# Mutating a minibinder against osmotically-inducible protein Y

A lysine stands out, long and positively charged, among the alanines and threonines of one helical face of osmotically-inducible protein Y from a Betaproteobacteria bacterium. That face is the site for our 73-residue minibinder. The structures here are computed, and every verdict on binding comes from calculation rather than experiment.

Target sequence: MTKTGDMVADSAITAKVKTAMLADSDVKGLQINVETVNGVVTLTGSVDNKSHIDKAMSLTKGIEGVKSVENKLTAKAG

Starting binder sequence: SLPPLSEAEQRRMLRLIDRALDAIQARPRPSAAARRLIAINAAALGSGDFPEAVSRPISIDELERLVREIEND

Predicted complex (target, then binder):
Amino acid sequence: MTKTGDMVADSAITAKVKTAMLADSDVKGLQINVETVNGVVTLTGSVDNKSHIDKAMSLTKGIEGVKSVENKLTAKAG
Amino acid sequence: SLPPLSEAEQRRMLRLIDRALDAIQARPRPSAAARRLIAINAAALGSGDFPEAVSRPISIDELERLVREIEND
């Protein structure tokens, strides 16, 4: 019942986030790494521009069970 | 109907899904197998029982075969 160390819940969030990104026409094909710990999702990687970062953040925040999103994405070209 | 997945089965299923999604992301164009997995997962997206909802259209054994097809394309 504890949220700390609940690998099934965190793994499900990761799978949901990755699925949403691969299903989205704007962000599919971007090399975004997704990791979830205790409901906190961390996005890392380099993407083409800030609008892609904004979209990835928005998709991730919309996933059930996500408590917060840490944005560690960088844009290669503004 | 299928019985509920054990916690161990849910973990195995999620590891299989994660492997497949990483392999799909690494490719410029999804295969037919990749499109099927994305569609299955997208239909289950938002479910409180995501691992079990994904398994209802296919078995864990069928999922494993699908993942191997994705990895081997």

The lysine is target Lys18, held by salt bridges from Asp18 and Asp22 on the binder's first helix. That helix runs from target Val8 past Leu22 to the loop around Gln31. The binder's second helix lies against target Lys16, Thr19, Ala20 and Ala23, and a binder loop adds Phe50. All mutations are in the binder, and each mutant is made from the running best and compared with it.

## I24N and I38V

With I24N and I38V, the mutant comes out far behind in the prediction. Binder Ile24, on the first helix, and Ile38, on the second, both rest against target Leu22, with Ile38 also reaching Ala23. The mutant cannot be placed reliably on the target. Making one side chain polar and shortening the other probably weakens this hydrophobic cluster, though their shares cannot be separated.

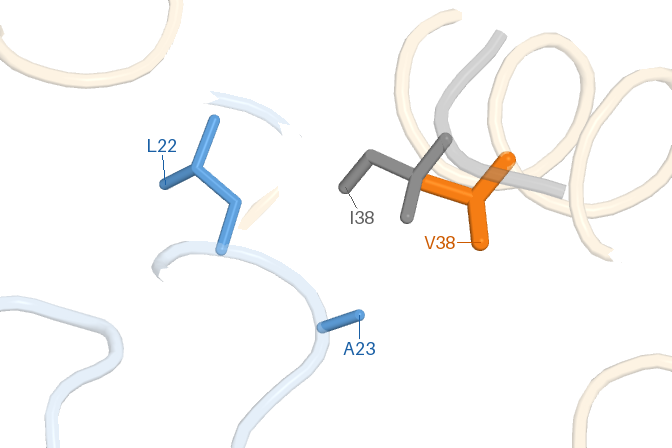
I38V laid onto the earlier pose beside target Leu22 and Ala23, with the old side chain gray, the new one orange and target residues blue. These views use one predicted model apiece and draw its polar contacts as dashes; the text counts only contacts that most of the models share.

## N41A

N41A is predicted to be very harmful. Asn41, on the binder's second helix, lies against target Thr19 and hydrogen-bonds to it. Alanine keeps the touch but has no amide to make the bond. Farther away, binder Phe50 lets go of target Ala15 and Lys16, while binder Leu45 picks up Ala15. The hydrogen bond may therefore help seat this whole side of the binder.

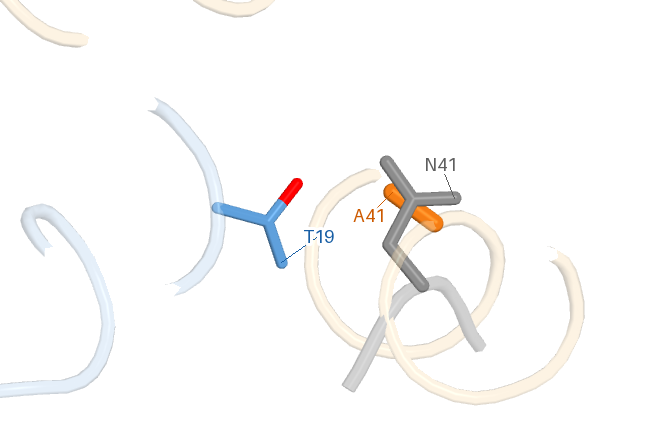
N41A next to target Thr19.

## Q25R

Q25R puts the mutant well behind in the prediction. Gln25, on the binder's first helix, hydrogen-bonds to the backbone of target Leu30 and Ile32, and also lies against Gln31, which it bonds through its own backbone. With arginine, no dependable binding mode emerges. A glutamine amide both donates and accepts hydrogen bonds, whereas arginine's longer, charged side chain only donates, which plausibly suits this loop poorly.

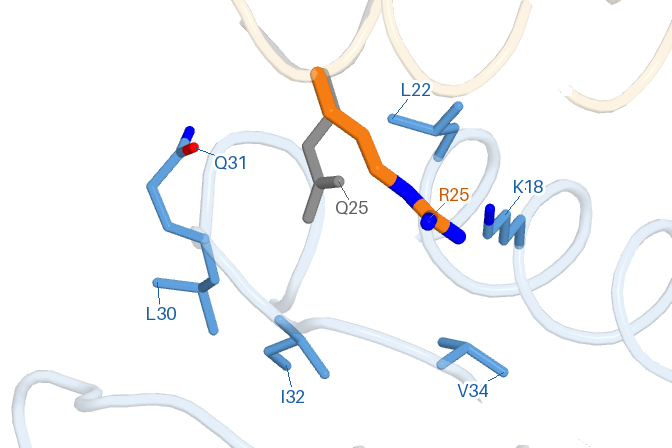
Q25R laid onto the earlier pose, near target Lys18, Leu22, Leu30, Gln31 and Ile32.

## Q10N and L45F

Together, Q10N and L45F are predicted to do great harm. Gln10, on the binder's first helix, only grazes target Val8, while Leu45, on the second, sits against target Lys16 and Ala20. The mutant's placement is uncertain. A rigid ring may crowd the space leucine fills, but Q10N could contribute too.

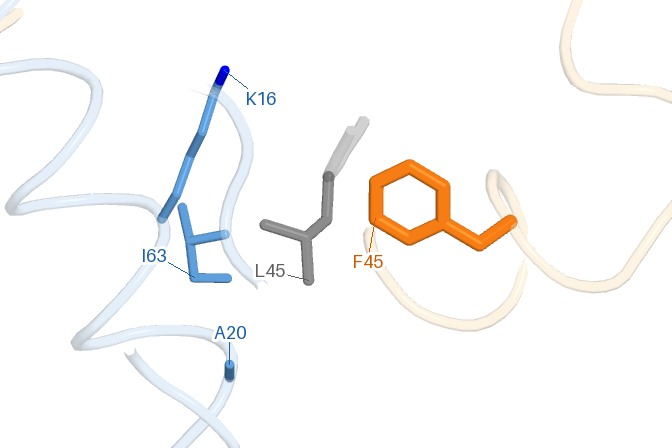
L45F laid onto the earlier pose, with target Lys16, Ala20 and Ile63.

## I17M and N41D

The pairing of I17M and N41D falls far behind in the prediction. Ile17, on the binder's first helix, just brushes target Ala15, and binder Asn41 supplies the bond to target Thr19. No convincing complex forms. Aspartate keeps asparagine's shape but adds charge and cannot donate a hydrogen bond. That would fit with N41A in suggesting a need for the amide, although the methionine clouds the comparison.

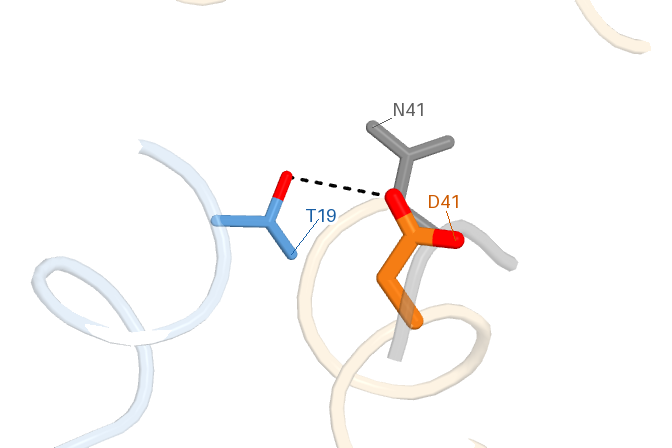
N41D beside target Thr19.

## L14R and L21M

L14R with L21M is predicted to be severely harmful. Both leucines are on the binder's first helix: Leu14 covers target Val8, Ser11 and Ala12, and Leu21 covers target Ala15, Lys18 and Leu22. The mutant finds no reliable position. Arginine brings charge to a largely nonpolar patch and methionine trades a branched shape for a flexible one, so either could loosen the fit.

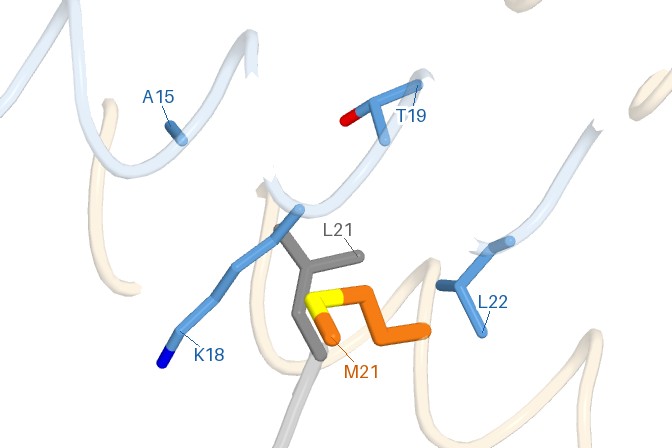
L21M among target Ala15, Lys18, Thr19 and Leu22.

## E7K and L45S

E7K and L45S leave the mutant a long way behind in the prediction. Glu7, early in the binder's first helix, has only a glancing contact with target Val8. Serine at binder position 45 offers little carbon to replace leucine against target Lys16 and Ala20. The modelled complex becomes uncertain, perhaps through lost packing, though the charge reversal may also matter.

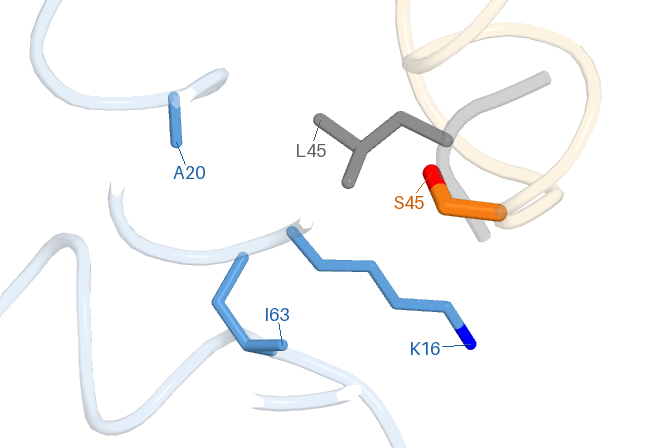
L45S with target Lys16, Ala20 and Ile63.

## A42S

A42S is predicted to be helpful. Ala42, on the binder's second helix, skims target Thr19, and serine skims both Thr19 and Ala23. A slightly larger side chain may fill spare room, but no new hydrogen bond appears, and such light contacts hardly explain the gain. This mutant becomes the running best.

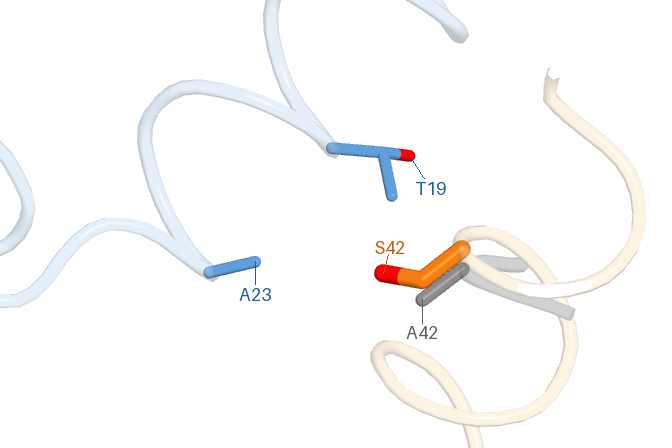
A42S near target Thr19 and Ala23.

## L45E

L45E comes out far behind in the prediction. In the running best, binder Leu45 lies against target Lys16, Thr19 and Ala20. Glutamate might seem a natural partner for the lysine, yet the mutant has no trustworthy placement. Since this mutation stands alone, it suggests that the position needs nonpolar packing, probably against the lysine's hydrocarbon stem, more than an opposite charge.

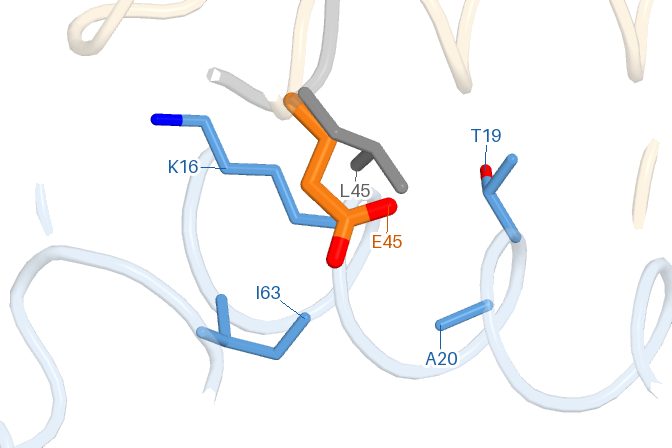
L45E amid target Lys16, Thr19, Ala20 and Ile63.

## E7R and L21V

Combining E7R and L21V is predicted to be highly harmful. The binder adopts a different pose, in which Val21 meets target Val8, far from the Ala15, Lys18 and Leu22 that leucine covered. Binder Glu7 had been brushing target Thr4 and Gly5, while Arg7 has no consistent partner. Valine may be too short to hold the original register, but its effect is not isolated.

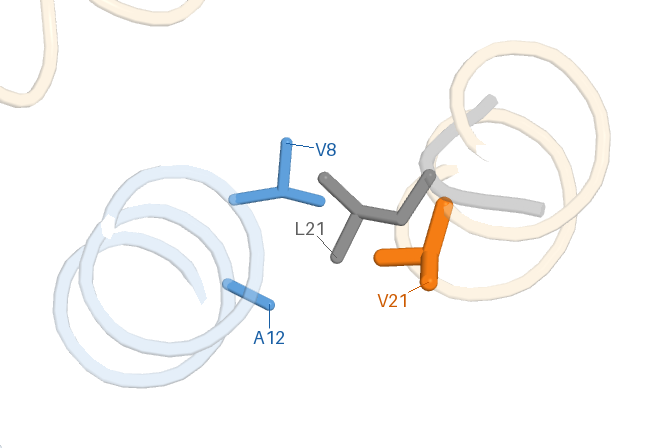
L21V near target Val8 and Ala12, with the old binder laid onto the new pose.

## D18L

On its own, D18L lands far behind in the prediction. Binder Asp18 gives up its salt bridge to target Lys18, the leucine settles against target Thr14 and Ala15, and the pose shifts. In this background, the new nonpolar contact apparently cannot make up for the lost charge pair and the displacement.

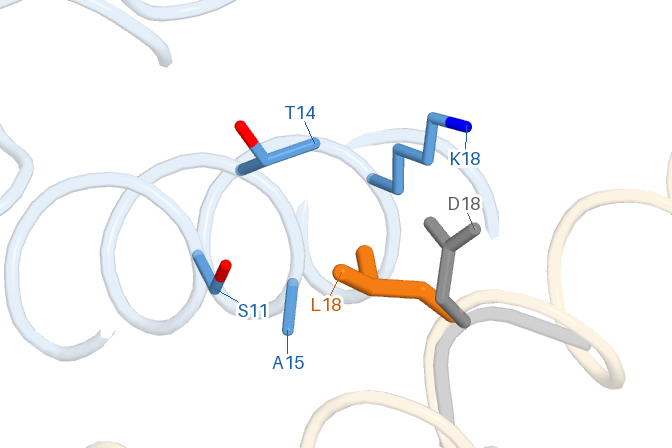
D18L with target Ser11, Thr14, Ala15 and Lys18.

## L14Y and D22W

L14Y plus D22W is predicted to be very harmful. Tyrosine replaces the binder leucine fitted against target Val8, Ser11 and Ala12, and tryptophan removes binder Asp22's salt bridge to target Lys18. No credible arrangement results. Either aromatic bulk or the missing charge could be responsible.

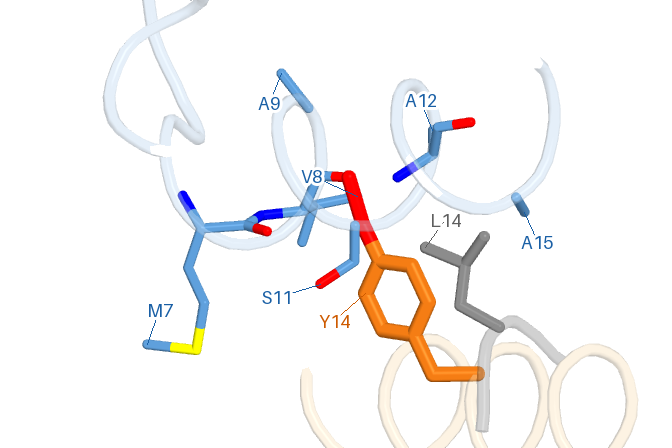
L14Y near target Val8, Ser11, Ala12 and Ala15.

## D18L and S42M

D18L together with S42M comes out ahead in the prediction. Binder Leu18 again exchanges the salt bridge for contact with target Thr14 and Ala15. Binder Met42 now lies firmly against target Thr19 and Ala23, which serine only skimmed, while binder Ile38 loses touch with target Leu22.

This mutant differs from D18L alone only at position 42, so methionine is what reverses the outcome, perhaps by bracing the second helix. Whether Leu18 adds anything is unknown, since S42M is not tested alone. Both mutations pass into the running best.

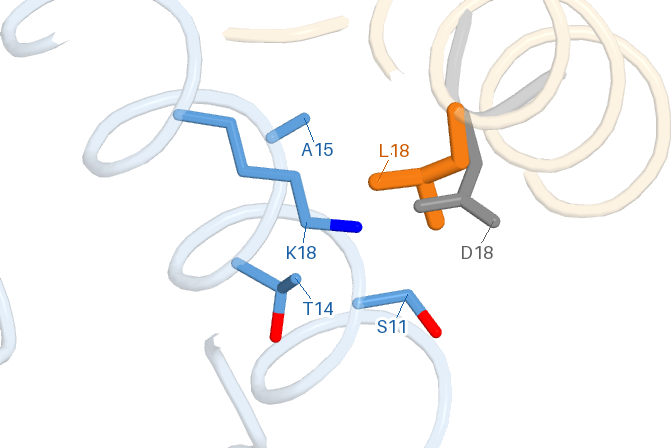
D18L beside target Ser11, Thr14, Ala15 and Lys18.

## L14Q and L45K

The prediction puts L14Q with L45K far behind. Binder Leu14 still covers target Val8, Ser11 and Ala12, and binder Leu45 now rests on target Lys16 alone. With both made polar, the binder has no dependable placement. Glutamine probably covers its patch poorly, and Lys45 may repel target Lys16, but the effects cannot be untangled.

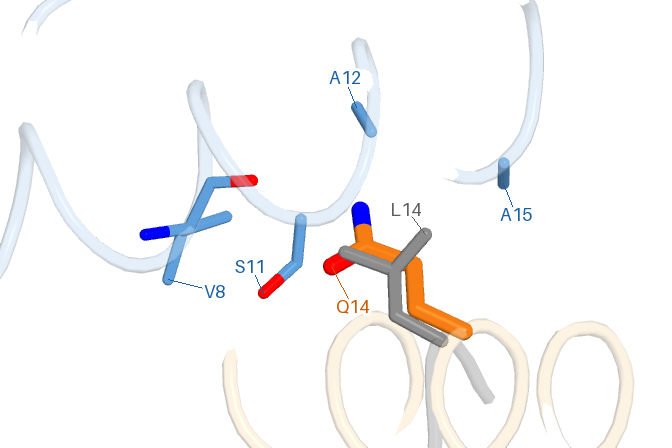
L14Q facing target Val8, Ser11, Ala12 and Ala15.

## F50V

F50V is predicted to be strongly harmful. From the binder's loop, Phe50 spreads across target Ala12, Ala15 and Lys16, whereas valine keeps no lasting contact. The small alanines leave room for a broad ring, and valine is still hydrophobic, so reach and surface area seem to be what is missing.

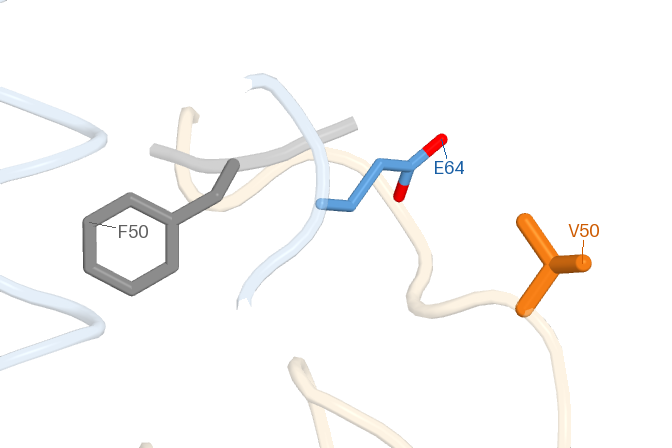
F50V with target Glu64, the old binder laid onto the new pose.

## L45I

L45I is predicted to be helpful. Binder Leu45 touches only target Lys16, and isoleucine keeps that contact while adding Thr19. It has the same size and nonpolar character but branches closer to the backbone, which may fit this spot more snugly. The mutation joins the running best.

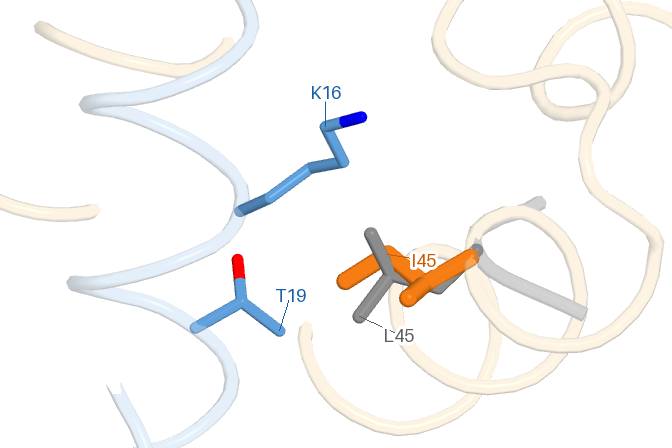
L45I against target Lys16 and Thr19.

## What the predictions favor

The best design overall carries D18L, A42M (by way of serine) and L45I. It comes out far ahead of the start in the prediction, with a confidently modelled interface.

Final binder sequence: SLPPLSEAEQRRMLRLILRALDAIQARPRPSAAARRLIAINMAAIGSGDFPEAVSRPISIDELERLVREIEND

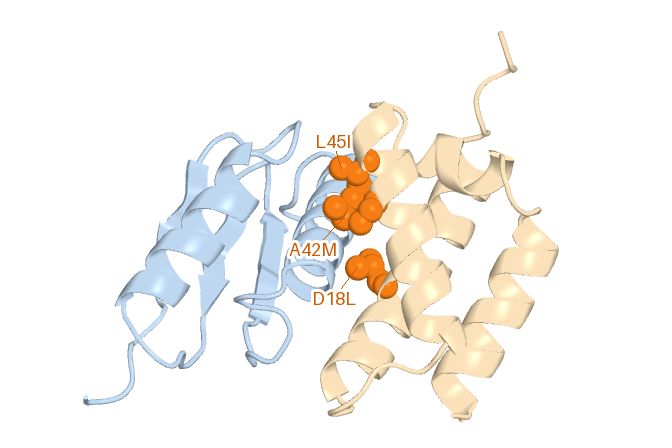
The final complex, with the target pale blue, the binder pale orange and side chains that differ from the start as orange spheres.

The predictions favor close nonpolar cover of the target helix. On the binder, that means an aromatic ring at position 50 over target Ala12, Ala15 and Lys16, methionine at 42 over target Thr19 and Ala23, and isoleucine at 45 against target Lys16 and Thr19. Binder Leu14, Leu21, Ile24 and Ile38 continue the cover from target Val8 to Ala23, though the case for each rests on paired mutations.

The favored polar anchors are the binder's amides, Asn41 for target Thr19 and Gln25 for the loop at target Gln31 and Ile32. Binder Asp22 keeps its salt bridge to target Lys18, while replacing binder Asp18 with leucine is favored only alongside Met42.

The predictions argue against removing either amide, shrinking Phe50, or placing glutamate at binder position 45, despite the target lysine next door. With less certainty, they also disfavor polar or aromatic replacements at binder positions 14 and 45.